Antibody Fv variants against an Aspergillus crystallin-domain protein

The target was the beta/gamma crystallin 'Greek key' domain-containing protein from Aspergillus: MYTFRALSLLSTLLLVGLSGASTTTIGIETEEGSRSVQVPLNECHQLGEFEVYGVFISKTCRLFTGVGCTGRTTLLQAGQHSSSEAVYIDSLFCYP

The starting Fv, with heavy (H:) and light (L:) chains each numbered sequentially, was: VH: QITLKESGPTLVKPTQTLTLTCTVSGFSLTDRGVHWIRQPPGKALEWLGNIYKKGSTYYNAAFMSRLTITKDNSKNQVVLTMNNMDPVDTATYYCARRDKGSYSFDYWGQGTLVTVSS VL: DIQMTQSPSSLSASVGDRVTITCKASQDIGKYLAWYQQKPGKAPKLLIYDASSRATGVPDRFSGSGYGTDFTFTISSLQPEDIATYFCQQAFNSRSTFGQGTKLEIK

All structures and binding outcomes here were computed, with no affinity measurements behind them.

The first mutant, H:p.Lys53Arg + L:p.Tyr32Asp, was expected to weaken binding greatly relative to the starting design, which served as the baseline. H:Lys53 had rested against the target's Glu31 and hydrogen-bonded to it through the backbone, while L:Tyr32 lay against target Arg35. The mutant could not be placed reliably. Aspartate might seem a natural partner for arginine, but it offers no aromatic face; that loss was a plausible cause, though the swaps were not tested separately.

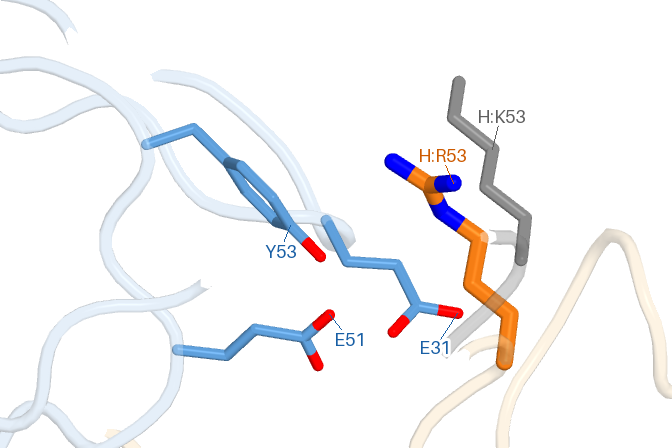
H:p.Lys53Arg near target Glu31, Glu51 and Tyr53, with the old side chain gray, the new one orange and target residues blue. Dashes in these pictures mark polar contacts in a single prediction; the text goes by what most predictions agree on, which may be fewer bonds.

Predicted affinity after H:p.Arg98Gly stood far below that of the baseline. H:Arg98, in CDR-H3, had pressed against the target's Glu32 and formed a salt bridge with it. No dependable complex emerged with glycine, which probably left this acidic loop residue without its counter-charge and may also have loosened CDR-H3.

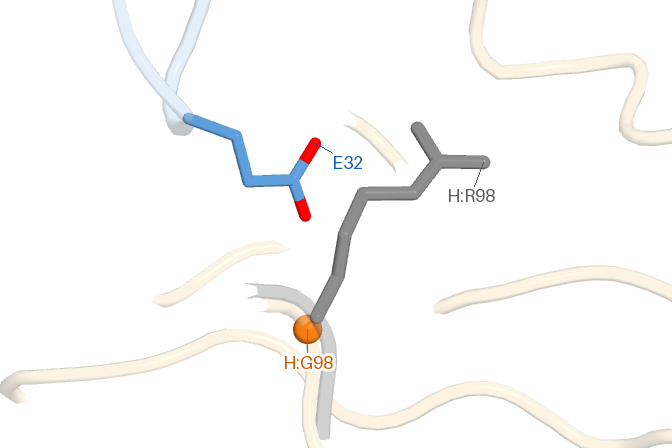
H:p.Arg98Gly, laid onto the baseline pose, with target Glu32.

The computed effect of H:p.Lys100Ser on affinity was detrimental. H:Lys100, also in CDR-H3, had lain alongside the same target Glu32. The mutant's binding mode was uncertain, but serine was presumably too short to supply the surface that the long lysine side chain had offered.

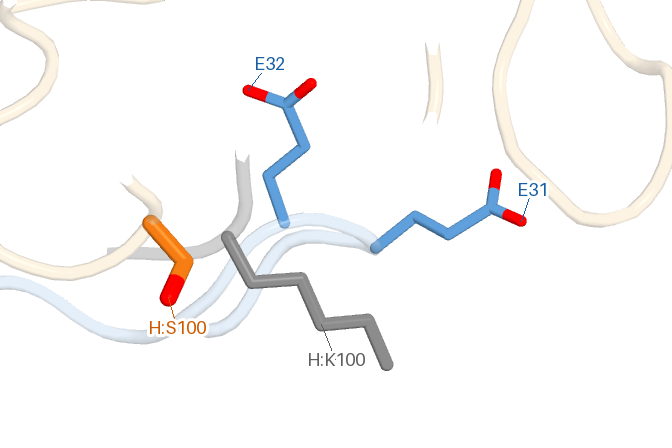
H:p.Lys100Ser beside target Glu31 and Glu32.

With L:p.Tyr32Arg + L:p.Phe92Leu in place, modelled binding fell sharply. Both original rings had touched the target's Arg35, and L:Phe92 in CDR-L3 also covered target Val37 and Phe50. No convincing arrangement was found for the mutant. A positive charge beside target Arg35 and a smaller side chain on the hydrophobic patch could each have done harm.

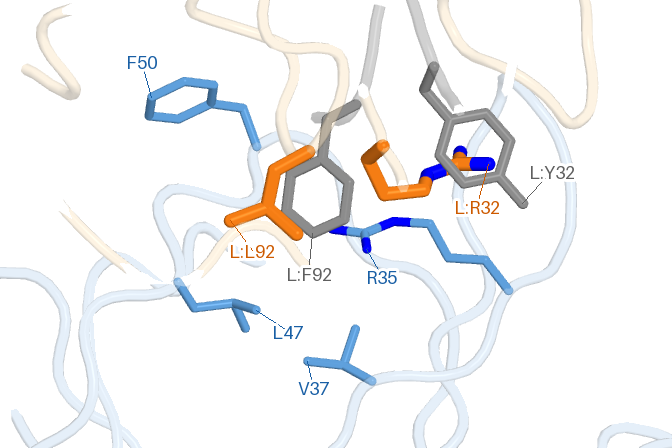
L:p.Tyr32Arg + L:p.Phe92Leu with target Arg35, Val37, Leu47 and Phe50.

Swapping in H:p.Gly101Arg + L:p.Asn93Trp gave a much weaker predicted binder. The backbone of H:Gly101 had hydrogen-bonded to the target's Glu32 and Arg35, and L:Asn93 had fitted along target Gly48, Glu49 and Phe50, bonding to the glycine's backbone. The new contacts could not be established. Both sites approached the target closely, so large side chains may simply have lacked room.

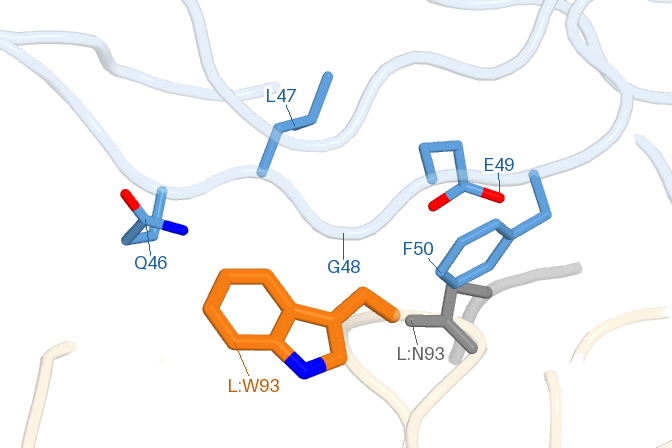
L:p.Asn93Trp along the target stretch from Gln46 to Phe50.

H:p.Lys54Phe + H:p.Arg98Val was expected to weaken binding severely. H:Lys54 in CDR-H2 had only grazed the target's Ser84, whereas H:Arg98 supplied the salt bridge to target Glu32, which valine cannot make. The mutant had no trustworthy pose. Given the earlier glycine result, losing the arginine seemed the likelier cause, although the phenylalanine could have contributed.

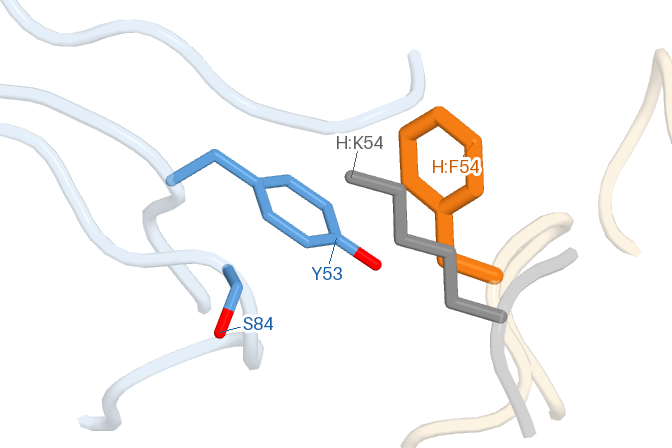
H:p.Lys54Phe, overlaid on the baseline pose, near target Tyr53 and Ser84.

After H:p.Ser56Val + H:p.Ser102Gln, computed affinity stood below that of the baseline. Both serines had been marginal, with H:Ser56 brushing the target's Tyr53 and H:Ser102 just reaching its Arg35. The mutant's placement was unresolved, and such faint original contacts did not explain the loss.

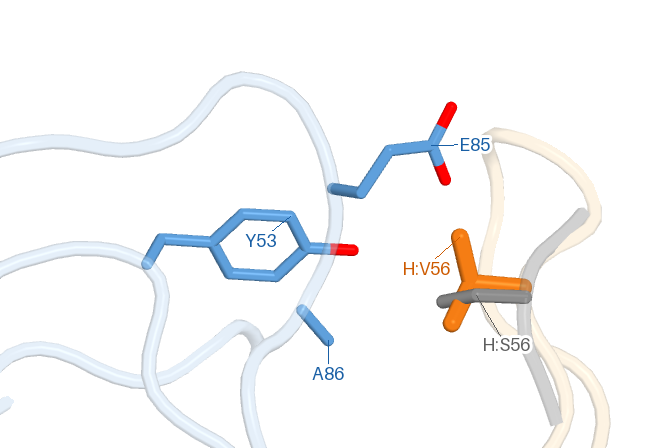
H:p.Ser56Val, superposed on the baseline pose, near target Tyr53, Glu85 and Ala86.

For L:p.Ser94Lys, the predicted effect on affinity was unfavorable. L:Ser94 had paired backbone to backbone with the target's Glu49, nestled against its Phe50 and Glu51, and hydrogen-bonded to the Glu51 backbone. Lysine yielded no well-defined complex. Despite the nearby acids, this spot appeared to suit a small polar group better than a long cation.

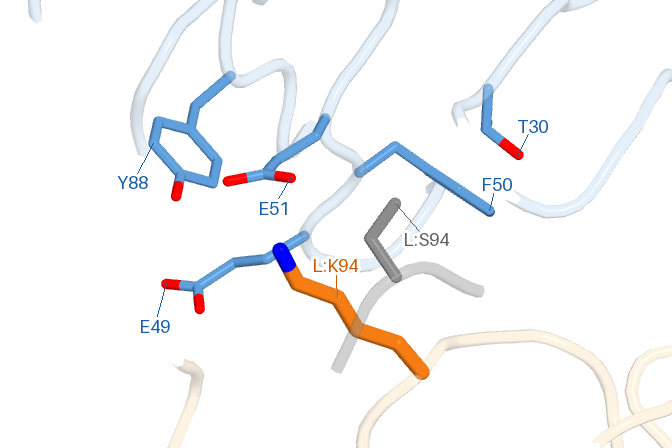
L:p.Ser94Lys with target Glu49, Phe50, Glu51 and Tyr88.

With H:p.Tyr103Gln + L:p.Ser94Glu in place, predicted binding dropped steeply. H:Tyr103 had spread across the target's Glu32, Gly33 and Arg35, hydrogen-bonding to its Thr30 and the Gly33 backbone. The mutant's geometry remained doubtful. Glutamine probably could not replace that broad ring, and glutamate at L:94 would have put negative charge between target Glu49 and Glu51, where serine had fitted closely.

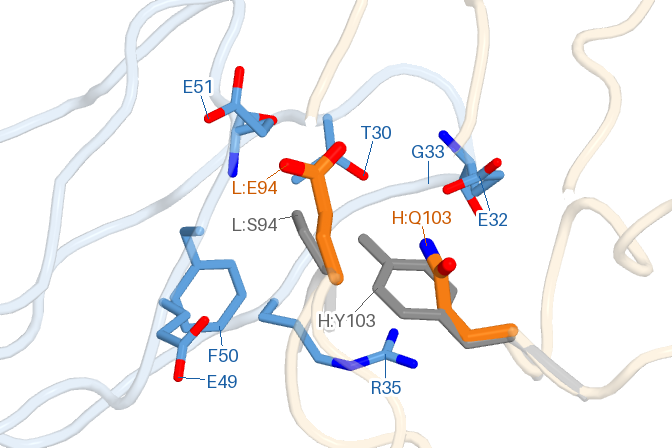
H:p.Tyr103Gln + L:p.Ser94Glu, laid onto the baseline pose, with target Thr30, Glu32, Arg35, Glu49 and Glu51.

Swapping in H:p.Lys54Ser + H:p.Lys100Tyr produced a stronger predicted binder, and both swaps entered the baseline. Where H:Lys54 had scarcely reached the target's Ser84, H:Ser54 made a backbone hydrogen bond to target Glu31. H:Tyr100 kept the contact with target Glu32 and extended it to Gly33. Together with the earlier serine result at H:100, this suggested that the position valued packing surface more than charge, though neither swap could be credited alone.

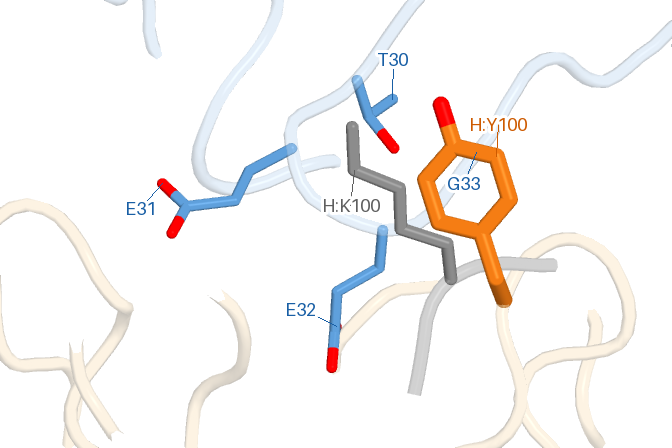
H:p.Lys100Tyr beside the target loop from Thr30 to Gly33.

Modelled affinity after H:p.Arg98His stood far below that of the new baseline. The swap again removed the arginine that paired with the target's Glu32, and no reliable pose remained. Histidine is shorter and mostly uncharged at neutral pH. As with glycine and valine, the simplest reading was that this site needed both reach and positive charge.

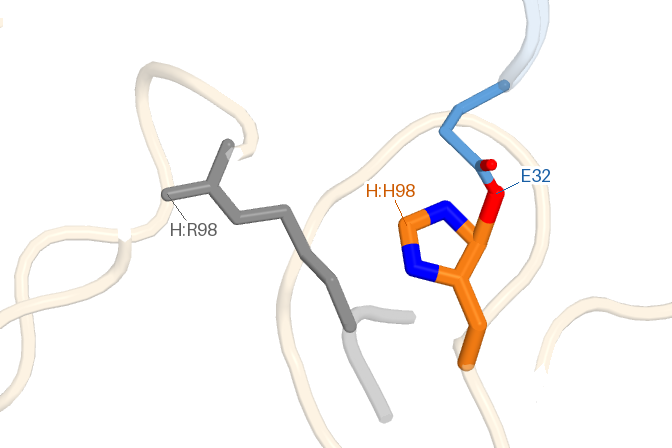
H:p.Arg98His with target Glu32.

The expected effect of H:p.Tyr58His on affinity was beneficial, and this mutant became the baseline. H:Tyr58 in CDR-H2 had leaned on the target's Glu51, whereas histidine only skimmed it. The contacts therefore did not account for the gain. A smaller, more polar ring may have been easier to accommodate beside an acidic surface, but that was conjecture.

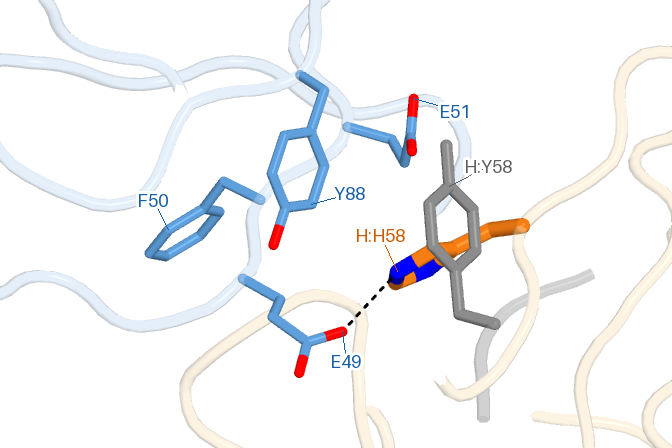
H:p.Tyr58His near target Glu49, Phe50, Glu51 and Tyr88.

With H:p.Tyr52Glu + L:p.Phe92Tyr in place, computed binding fell a long way. H:Tyr52 had sat among the target's Glu31, Glu32 and Glu51, and L:Phe92 against its Val37 and Leu47. The mutant could not be positioned with confidence. Another carboxylate in that acidic cluster was probably repelled, and the added hydroxyl at L:92 may have suited its hydrophobic neighbors poorly.

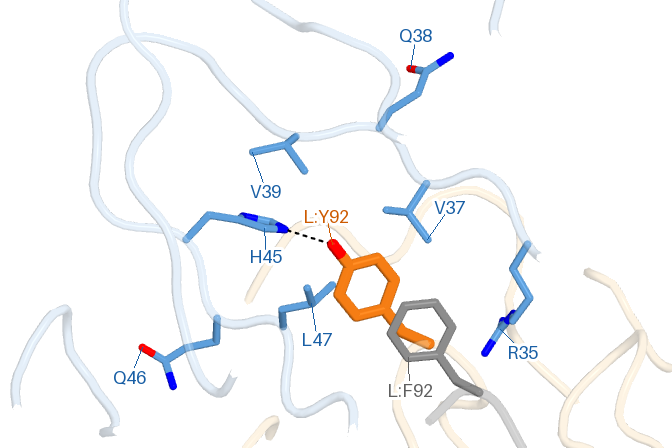
L:p.Phe92Tyr with target Arg35, Val37, Leu47 and nearby residues.

Once H:p.Tyr52Lys + L:p.Gly30Glu was swapped in, the Fv ended up a stronger predicted binder, and both swaps were carried forward. H:Lys52 gave up the tyrosine's contact with target Glu32 but stayed against Glu31 and Glu51, forming a salt bridge with the latter. In CDR-L1, L:Gly30 had made no lasting contact, whereas L:Glu30 reached the target's strand at Val37 and Gln38 and hydrogen-bonded to the Gln38 backbone. H:Tyr103 also gained packing against target Thr30. Better charge pairing and a wider footprint could both have helped.

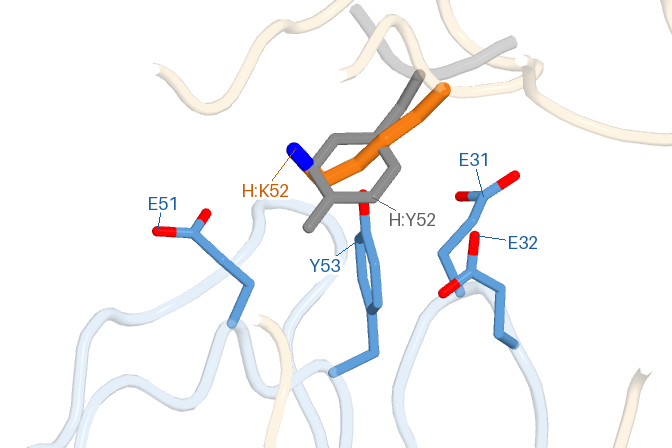
H:p.Tyr52Lys among target Glu31, Glu32, Glu51 and Tyr53.

H:p.Gly101Trp + L:p.Phe92Met was expected to weaken binding greatly. Tryptophan kept the glycine's backbone bond to target Arg35 but lost the main-chain pairing with Glu32. Methionine still touched target Val37, without the phenylalanine's contacts to Leu47 and Phe50 or its backbone bond to Arg35. The changes spread: H:Lys52 shifted its packing from target Glu51 to Glu32, H:Arg98 stopped packing there, and hydrogen bonding to target Glu31 passed from H:Lys53 to H:Ser54. This looked like an interface displaced by bulk in CDR-H3, though either swap could have been responsible.

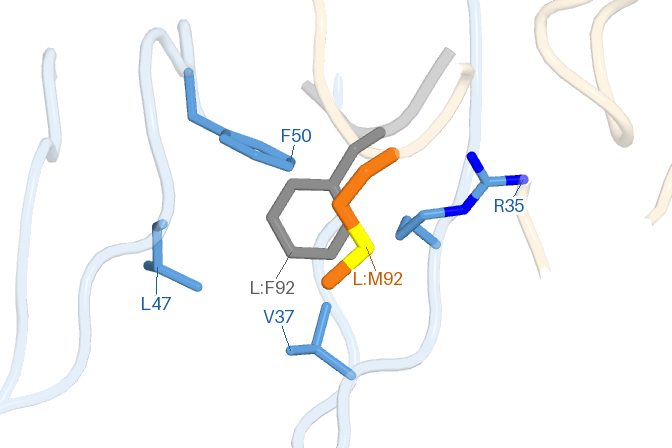
L:p.Phe92Met with target Arg35, Val37, Leu47 and Phe50.

Predicted affinity after H:p.Lys52Asn + H:p.Lys53Trp lay far beneath that of the baseline. Both lysines had contacted the target's Glu31, and H:Lys52 also bridged to its Glu51. No credible complex was obtained. Stripping positive charge from this part of CDR-H2 probably hurt, and the bulky indole may have compounded the problem.

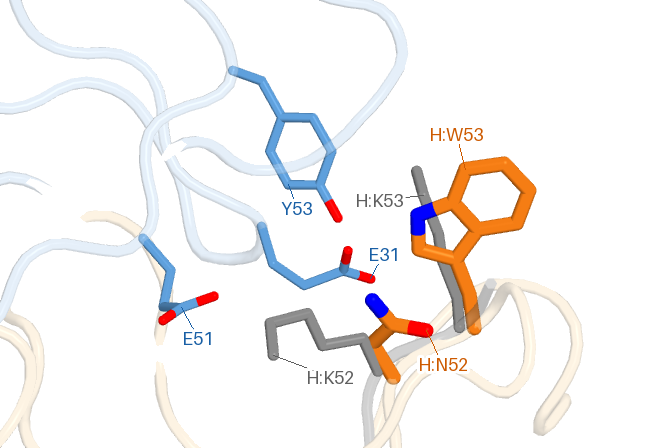
H:p.Lys52Asn + H:p.Lys53Trp, overlaid on the baseline pose, with target Glu31, Glu51 and Tyr53.

The modelled effect of H:p.His58Tyr + L:p.Asn93Tyr on affinity was strongly detrimental. In this baseline, H:His58 hydrogen-bonded to the target's Glu49 and touched its Glu51; tyrosine kept the bond but moved its packing to Glu49. At L:93, the hydrogen bond moved from the target backbone at Leu47 to Gln46, and packing slid from Gly48, Glu49 and Phe50 to Leu47 and Gly48. L:Phe92 also lost target Leu47 and Phe50, and H:Tyr103 no longer rested on target Thr30. Tyrosine at H:58 had already fared worse than histidine, and the large ring at L:93 may have added to that by unseating CDR-L3.

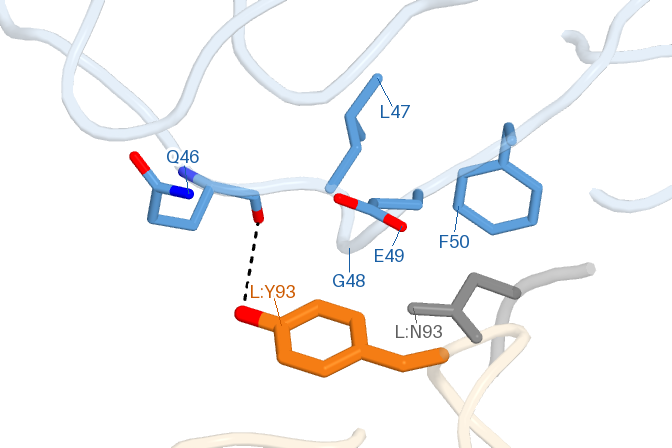
L:p.Asn93Tyr along target Gln46 to Phe50.

With L:p.Glu30Asp in place, predicted binding fell. L:Glu30 had reached the target's Val37 and Gln38, but aspartate held no stable contact. L:Tyr32 also lost its hydrogen bond to the backbone of target Ser36, while H:Ser102 gained a backbone bond to target Arg35. Since the charge was unchanged, glutamate's extra methylene seemed to be what let it reach the strand.

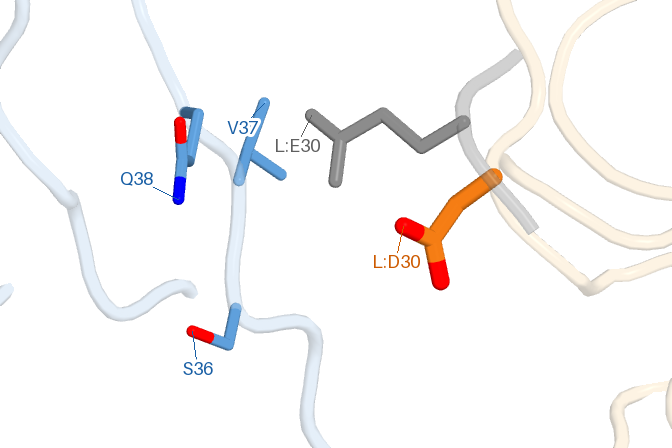
L:p.Glu30Asp beside target Ser36, Val37 and Gln38.

The best design overall carried H:p.Tyr52Lys + H:p.Lys54Ser + H:p.Tyr58His + H:p.Lys100Tyr + L:p.Gly30Glu. It had a confidently modelled interface and was predicted to bind far better than the start. Its sequence was: VH: QITLKESGPTLVKPTQTLTLTCTVSGFSLTDRGVHWIRQPPGKALEWLGNIKKSGSTHYNAAFMSRLTITKDNSKNQVVLTMNNMDPVDTATYYCARRDYGSYSFDYWGQGTLVTVSS VL: DIQMTQSPSSLSASVGDRVTITCKASQDIEKYLAWYQQKPGKAPKLLIYDASSRATGVPDRFSGSGYGTDFTFTISSLQPEDIATYFCQQAFNSRSTFGQGTKLEIK

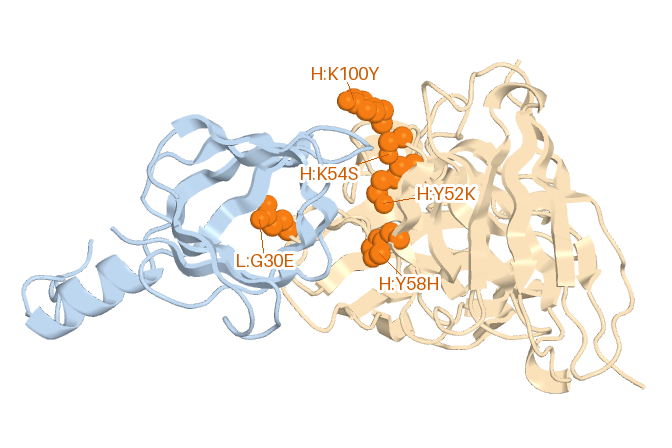
The whole final complex, with the target pale blue, the binder pale orange and side chains that differ from the start as orange spheres.

Taken together, the predictions favored a heavy chain that met the target's acidic patch with well-placed positive charge: H:Arg98 for Glu32, H:Lys52 for Glu51 and H:Lys53 beside Glu31. They favored aromatic surface at H:100 and H:103 over the target's Thr30 to Gly33 loop, with glycine at H:101 allowing a close backbone approach. Histidine was preferred to tyrosine at H:58, while serine at H:54 was supported only as part of a pair.

On the light chain, the predictions favored glutamate at L:30, long enough to reach target Gln38, tyrosine at L:32 against target Arg35, and phenylalanine at L:92 over target Val37, Leu47 and Phe50. Compact polar residues at L:93 and L:94 followed the target's backbone, and L:Arg95, never varied, paired with target Glu49. The changes to avoid, with the caveat that many were seen only in paired swaps, were replacing H:Arg98, adding acids at H:52 or L:94, shortening L:30 or H:100, altering the rings at H:103, L:32 or L:92, and crowding H:101, L:93 or L:94 with large side chains.